Interviewer: The target is a thioesterase domain-containing protein from Kickxellaceae.

Target sequence: MAITNSTFVDAVNRNYELVNKYLHYGMDVVPRVTWASVDTNEFIAEWLVTSDYISSTGCIDEGCLGTITDNTTAMLIGSLVPGDKSVSTSISVQGVSPIAPQTTVEIWCRMSNRGTKQPHATAVFRDKLDPSRIYAVGTHTKFFKTGLVETQPKM

Starting minibinder: SPGGPRYHFLILEAFLPVINKKTGKPEEVFLRLPTVVPDTGDLAAVQKQLAEISLAKLEKSLDRYEKELGFEIADSEKQELREVIVEGAKAIN

The two are predicted to dock like this:
């Protein structure tokens, strides 16, 4: 069954509810998905960054970046391969620019490869009001046993 | 710092179908089990260590879900979790 944009947003939101229920708090940040495209394998989520998540360097705390990158890109990848079990094999994050507290960021998540057992996704943390301002980037590689990923049309 | 110790990790993540024995109804639960080991330069040993530790954590978590939380988990679902850990560990490079 093909995933539509609306069912994609619903799947991501349902996955966030389950993750929050069972992680029991490692994280009180729940980005809100505002746009998604099955055709391009991407979504945008919003997050209001408060001072609690800003490190002494002025960038978003790297531990927080790691957790959000893990969870958001896993939602993207997992929504394209529903019901399959997976492991994460690589997560990398980098703070890019200092951020002021009370800034709303967009977390732009994209799958950078498809149709493999080891999908790779990226997250870009950018200013909602000025998307050219990049605050952080992250990457995530997973392994799926069956690798059931929808194939894009060849042309 | 540049040249600091390197690590490999394997993080199991699964939306696991279960039956809630109290309600008799199907549910989905989320399972997340991280494992981190040092990169010793012996890739086969790293892969083996990641698999062994992750499998041990998995068995403990499955036991807790069934005995303490009252979920019924199909044997096929448990086996799929074991297989993704073993196969995923072999994909580490």
């Amino acid at each position: 069954m093909a995933i539509t944009n609306s069912t994609f947003v619903d799947a991501v939101n349902r996955n966030y509810e389950l993750v929050n229920k069972y992680l029991h708090y490692g994280m009180d940040v729940v980005p809100r998905v505002t746009w998604a495209s099955v055709d391009t394998n991407e979504f945008i989520a919003e997050w209001l960054v408060t001072s609690d998540y800003i490190s002494s360097t002025g960038c978003i705390d790297e531990g927080c970046l790691g957790t959000i990158t893990d969870n958001t890109t896993a939602m993207l990848i997992g929504s394209l391969v529903p019901g399959d079990k997976s492991v994460s094999t690589s997560i990398s994050v980098q703070g890019v620019s200092p951020i002021a507290p009370q800034t709303t960021v967009e977390i732009w998540c994209r799958m950078s490869n498809r149709g493999t057992k080891q999908p790779h996704a990226t997250a870009v943390f950018r200013d909602k009001l000025d998307p050219s301002r990049i605050y952080a980037v992250g990457t995530h590689t997973k392994f799926f046993k069956t690798g059931l990923v929808e194939t894009q049309p060849k042309m | 710092s540049p040249g600091g110790p390197r690590y490999h990790f394997l993080i199991l993540e699964a939306f696991l179908p279960v039956i809630n024995k109290k309600t008799g109804k199907p549910e989905e639960v989320f399972l997340r089990l991280p494992t981190v080991v040092p990169d010793t330069g012996d890739l086969a040993a790293v892969q083996k260590q990641l698999a062994e530790i992750s499998l041990a954590k998995l068995e403990k978590s499955l036991d807790r879900y069934e005995k303490e939380l009252g979920f019924e988990i199909a044997d096929s679902e448990k086996q799929e979790l074991r297989e993704v850990i073993v196969e995923g560990a072999k994909a580490i490079n």

All structures and outcomes here are computed, not measured in an experiment.

The first candidate is E77Q, in the binder's second helix, where Glu77 forms a salt bridge with target Lys85. Is it predicted to improve, impair or maintain binding?

Designer: It is expected to maintain binding, so the starting design remains the incumbent. Gln77 hydrogen-bonds to Lys85, which suggests that a neutral polar partner can stand in for the charge.

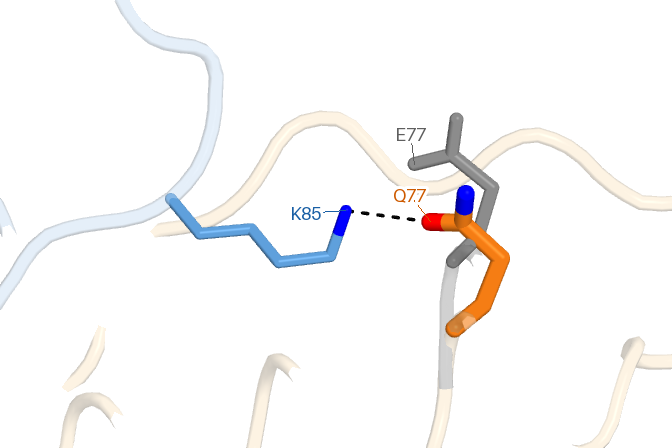
E77Q beside target Lys85, with the old side chain in gray, the new one in orange and the target in blue. Here and below, any dashes link polar atoms that lie close in one sampled model; the discussion ignores those that don't recur across predictions.

Interviewer: Val29, on the binder's second strand, rests against target Tyr22. Does V29H favour or disfavour binding in the prediction?

Designer: It is predicted to do neither, and is not kept. His29 still lies against Tyr22, so the ring apparently offers no more than valine does.

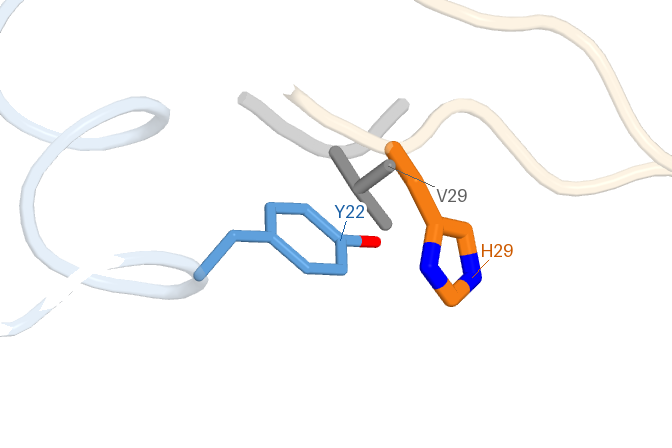
V29H beside target Tyr22.

Interviewer: Is modelled binding impaired by V29I, at that same contact with target Tyr22?

Designer: No, predicted binding is preserved, and the binder keeps valine. Ile29 only grazes the tyrosine. Taken with the histidine result, this suggests that little depends on this contact.

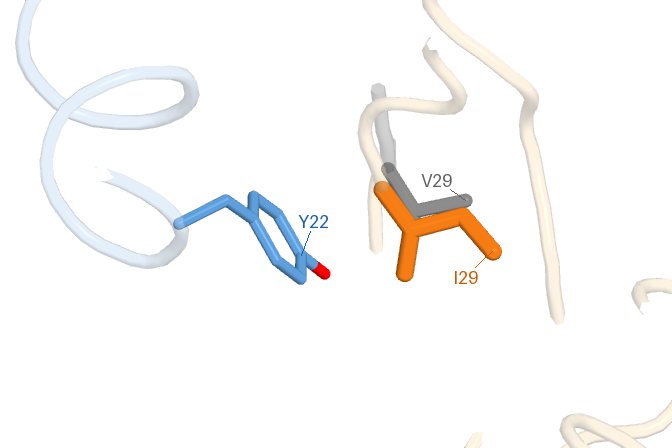
V29I beside target Tyr22.

Interviewer: Leu16, on the binder's first strand, just brushes target Lys85. What does L16E do to the interaction?

Designer: Nothing notable; the modelled interaction holds and the incumbent stays. Glu16 settles against Lys85 in a salt bridge, but binder Glu13 loses its backbone hydrogen bond with target Ser86. The gain and loss may cancel.

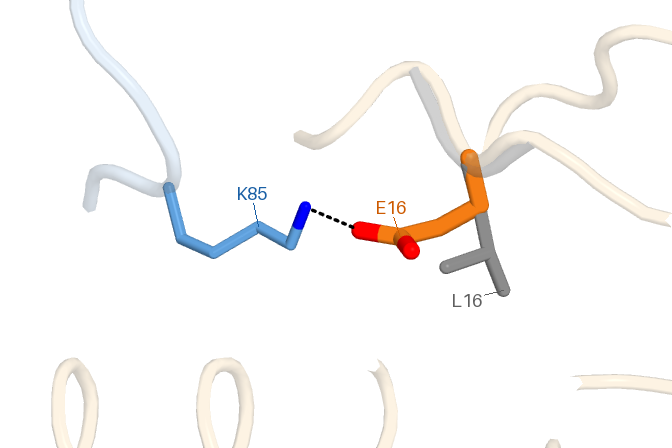
L16E beside target Lys85.

Interviewer: Binder Glu13 hydrogen-bonds to target Ser88, pairs with the Ser86 backbone and forms a salt bridge with Lys142, while sitting near the like-charged Asp70. What is your estimate for E13K?

Designer: It is predicted to improve binding, and this candidate becomes the incumbent. Lys13 keeps the serine bonds and forms a salt bridge with Asp70, though it now has a like charge nearby in Lys142. Binder Ala14 also meets target Lys85. The reversal swaps which neighbour attracts and which repels, so I infer that Asp70 matters more at this spot.

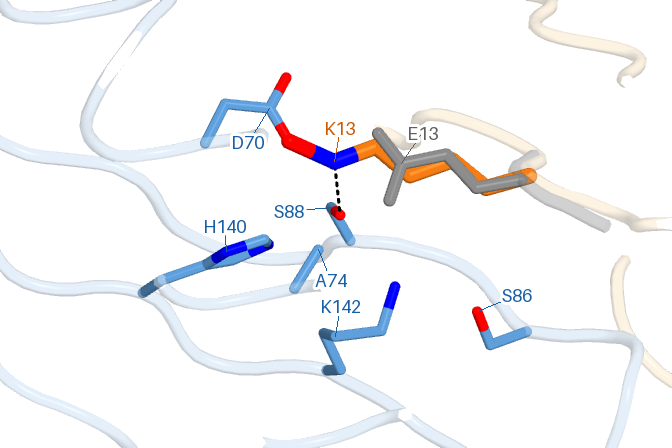
E13K among target Asp70, Ser86, Ser88 and Lys142.

Interviewer: On the same binder strand, Phe9 lies along the target strand from Ser88 to Ile91. Comment on whether F9E is expected to favour or disfavour binding.

Designer: It neither favours nor disfavours it in the prediction, so Phe9 stays. Glu9 touches target Ser90 and hydrogen-bonds to the Ile91 backbone. That bond may make up for packing lost here and elsewhere.

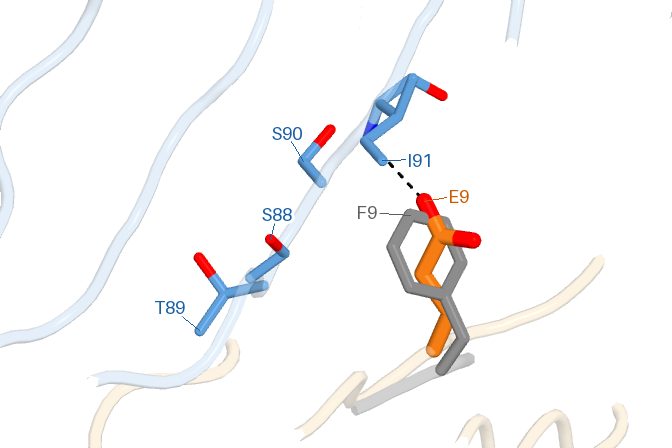
F9E along target Ser88, Thr89, Ser90 and Ile91.

Interviewer: Next door, binder Leu10 sits against target Val87. Is predicted binding impaired by L10Y?

Designer: No, it is expected to be preserved, and the incumbent stands. Tyr10 touches Val87 and reaches target Thr89, but binder Phe9 loses its own contact with Thr89. The larger ring seems merely to redistribute the packing.

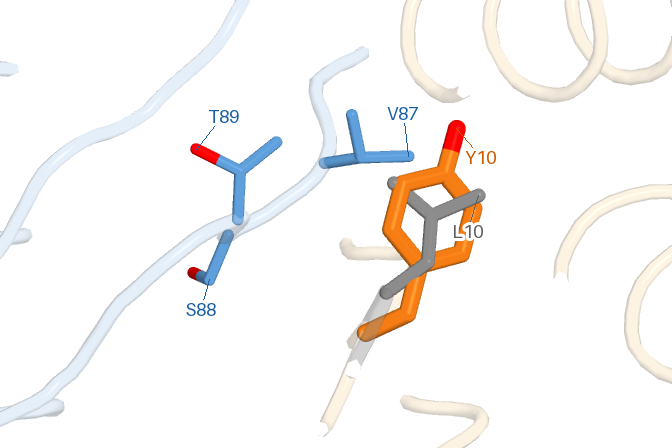
L10Y beside target Val87, Ser88 and Thr89.

Interviewer: Binder Phe15 touches target Asn15, Leu18 and Val19, and its backbone hydrogen-bonds to that of Asp84. Say what F15M does to the interaction.

Designer: The computed interaction holds, and the change is not carried forward. Met15 keeps the backbone bond but gives up the ring's packing. The contacts don't explain why that loss costs so little.

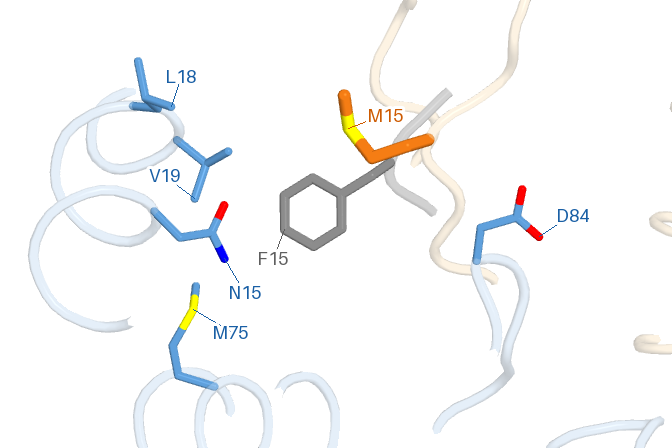
F15M with target Asn15, Leu18, Val19 and Asp84.

Interviewer: Ile11, in the binder's first strand, leans on target Ser88 and pairs with it backbone to backbone. Is I11Q expected to improve, impair or maintain binding?

Designer: It is expected to improve binding, and joins E13K in the incumbent. Gln11 keeps the backbone pairing and hydrogen-bonds to target Asp70. Binder Lys13 trades its bonds to target Ser86 and Ser88 for one to Asn71, and is no longer close to Lys142. Binder Phe30 and Val84 also pick up target Leu23 and Val87, respectively. An amide can donate a hydrogen bond to aspartate, as isoleucine's side chain cannot, and that probably helps, along with the eased repulsion between the lysines.

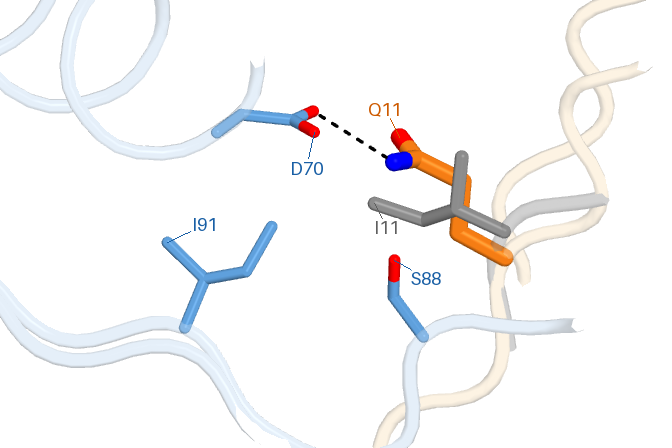
I11Q with target Asp70, Ser88 and Ile91.

Interviewer: In the binder's second helix, Glu87 rests on target Phe143. Does E87M favour or disfavour modelled binding?

Designer: Neither, by the prediction, so glutamate stays. Met87 contacts target Phe143 and Lys145, but binder Val84 loses Phe143, and binder Glu80 loses its salt bridge with target Lys85. Those losses plausibly offset the added packing.

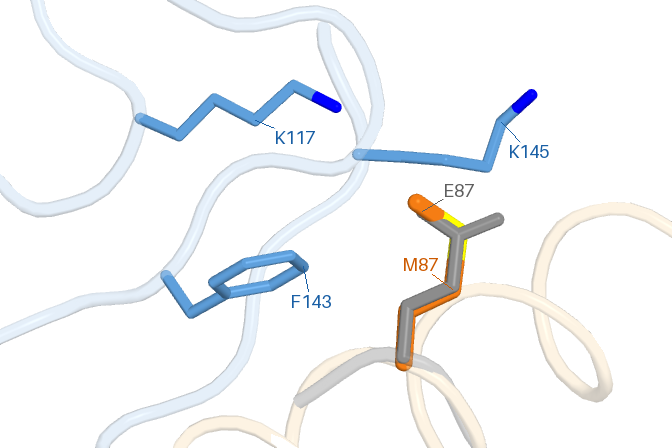
E87M with target Lys117, Phe143 and Lys145.

Interviewer: Ile92, in a loop at the binder's end, sits against target Thr89. Is computed binding impaired by I92W?

Designer: Yes, it is predicted to be impaired, and the change is dropped. Trp92 only skims target Thr89 and Gln118. Among other shifts, binder Phe30 leaves target Leu23 while its backbone gains a hydrogen bond to Tyr22. The indole may be too bulky to settle where isoleucine fits.

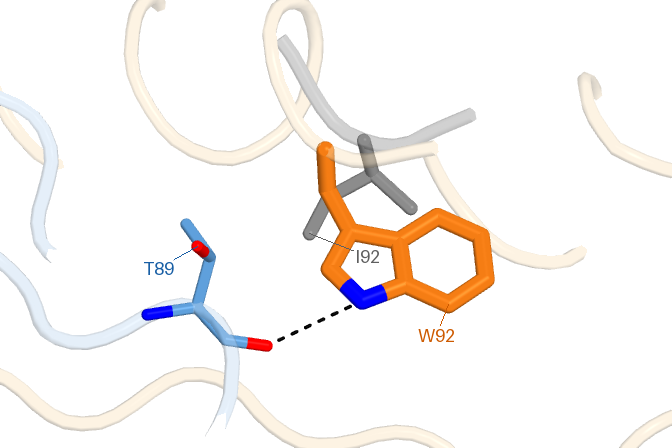
I92W beside target Thr89.

Interviewer: Glu83, on the binder's second helix, lies against target Lys145 and forms a salt bridge with it. What does E83K do to the interaction?

Designer: It loosens the modelled interaction, so Glu83 stays. Lys83 hardly reaches Lys145, and binder Glu80 switches its salt bridge from target Lys85 to Lys145. Binder Phe30 also shifts from target Leu23 to His24. The likely cost is replacing an attraction with a positive charge beside the target's lysines.

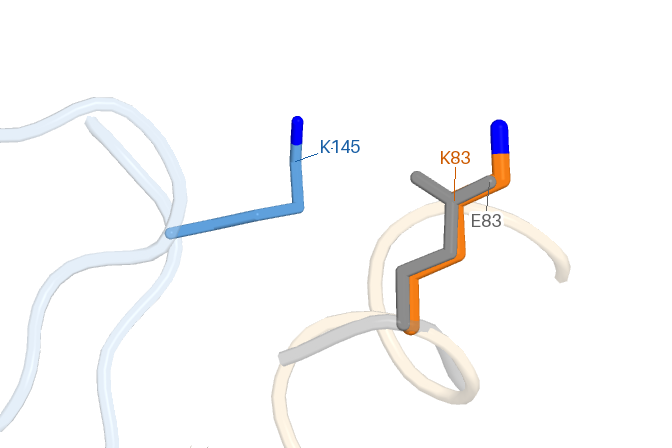
E83K beside target Lys145.

Interviewer: In the incumbent, binder Phe15 now touches target Val19 and Tyr22. Estimate the effect of F15L.

Designer: It is predicted to maintain binding, and the incumbent is unchanged. Leu15 keeps Tyr22 and lets go of Val19. Since methionine is tolerated too, an aromatic ring seems unnecessary here.

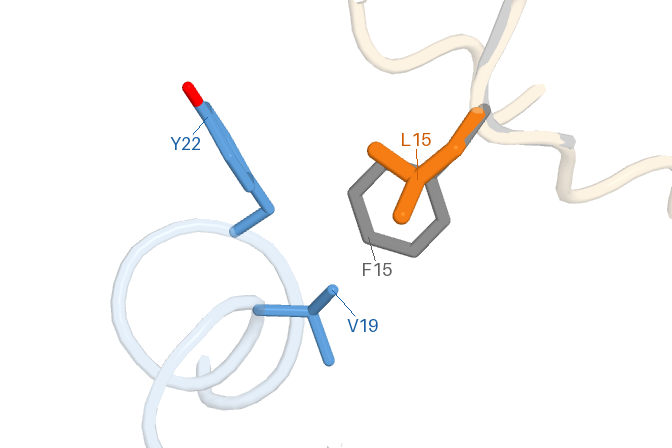
F15L beside target Val19 and Tyr22.

Interviewer: Binder Phe9 currently contacts target Ser88, Ser90 and Ile91. Does F9L favour or disfavour predicted binding?

Designer: It is computed to do neither, and is not adopted. Leu9 retains only the contact with Ile91. As glutamate also fares about as well as phenylalanine, the ring's broader coverage appears to contribute little.

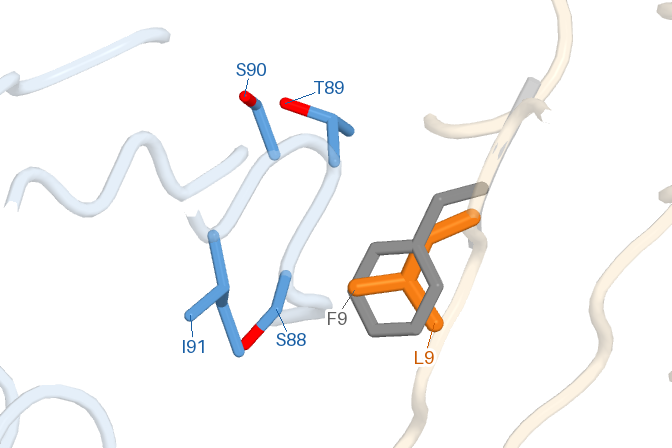
F9L along target Ser88, Thr89, Ser90 and Ile91.

Interviewer: Val84, on the binder's second helix, nestles among target Lys85, Ser86, Val87, Phe143 and Lys145. Is modelled binding impaired by V84M?

Designer: Yes, predicted binding is impaired, so valine stays. Met84 touches the same residues, but binder Leu12 loses target Val87 and binder Ala91 loses target Phe143. The first strand regains backbone bonds with target Ser86 and Asp84, apparently without making up the difference. The longer side chain may push neighbouring hydrophobic contacts apart.

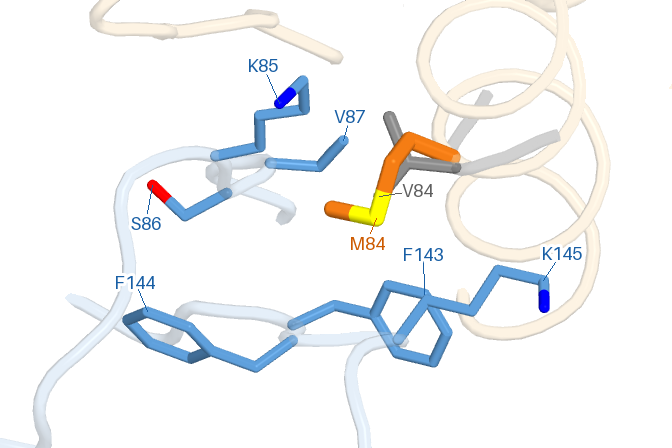
V84M among target Lys85, Ser86, Val87, Phe143 and Lys145.

Interviewer: Which design is best overall?

Designer: The one carrying I11Q+E13K, which is predicted to bind far better than the start, with a confidently modelled interface.

Final sequence: SPGGPRYHFLQLKAFLPVINKKTGKPEEVFLRLPTVVPDTGDLAAVQKQLAEISLAKLEKSLDRYEKELGFEIADSEKQELREVIVEGAKAIN

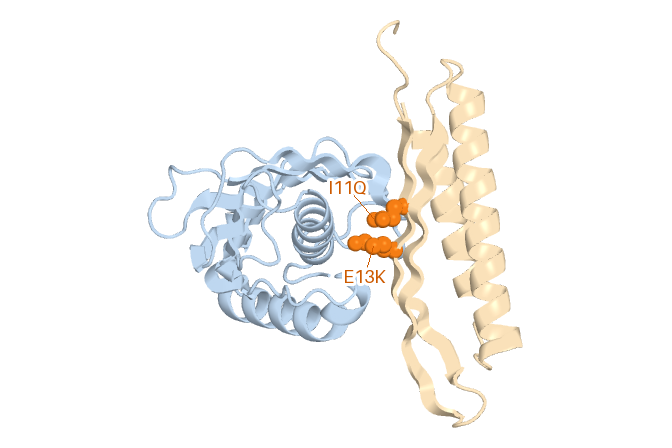
The whole final complex, with the target in pale blue, the binder in pale orange and the I11Q+E13K side chains as orange spheres.

Interviewer: What does this target want from a binder?

Designer: The predictions favour a binder strand that pairs with the backbone of target Ser88 and offers polar partners to Asp70. Glutamine at binder position 11 supplies a hydrogen bond, while lysine at 13 supplies an opposite charge and also reaches target Asn71.

On the second helix, they favour an acidic residue at 83 facing target Lys145, and a compact valine at 84. Binder Glu77 and Glu80 pair with target Lys85, though glutamine serves about as well at 77. In the terminal loop, isoleucine at 92 suits target Thr89.

Hydrophobic contacts complete the modelled interface: binder Leu10 and Leu12 on target Val87, binder Phe30 on target Tyr22 and Leu23, and binder Ala91 on target Phe143. Of these, only position 10 is varied, so what the others require remains open. Binder positions 9, 10, 15, 16, 29 and 87 accept the alternatives tried without a predicted gain.

The changes to avoid, by these predictions, are lysine at 83, methionine at 84 and tryptophan at 92. Matching the target's local charge and polarity appears to pay better than adding bulk.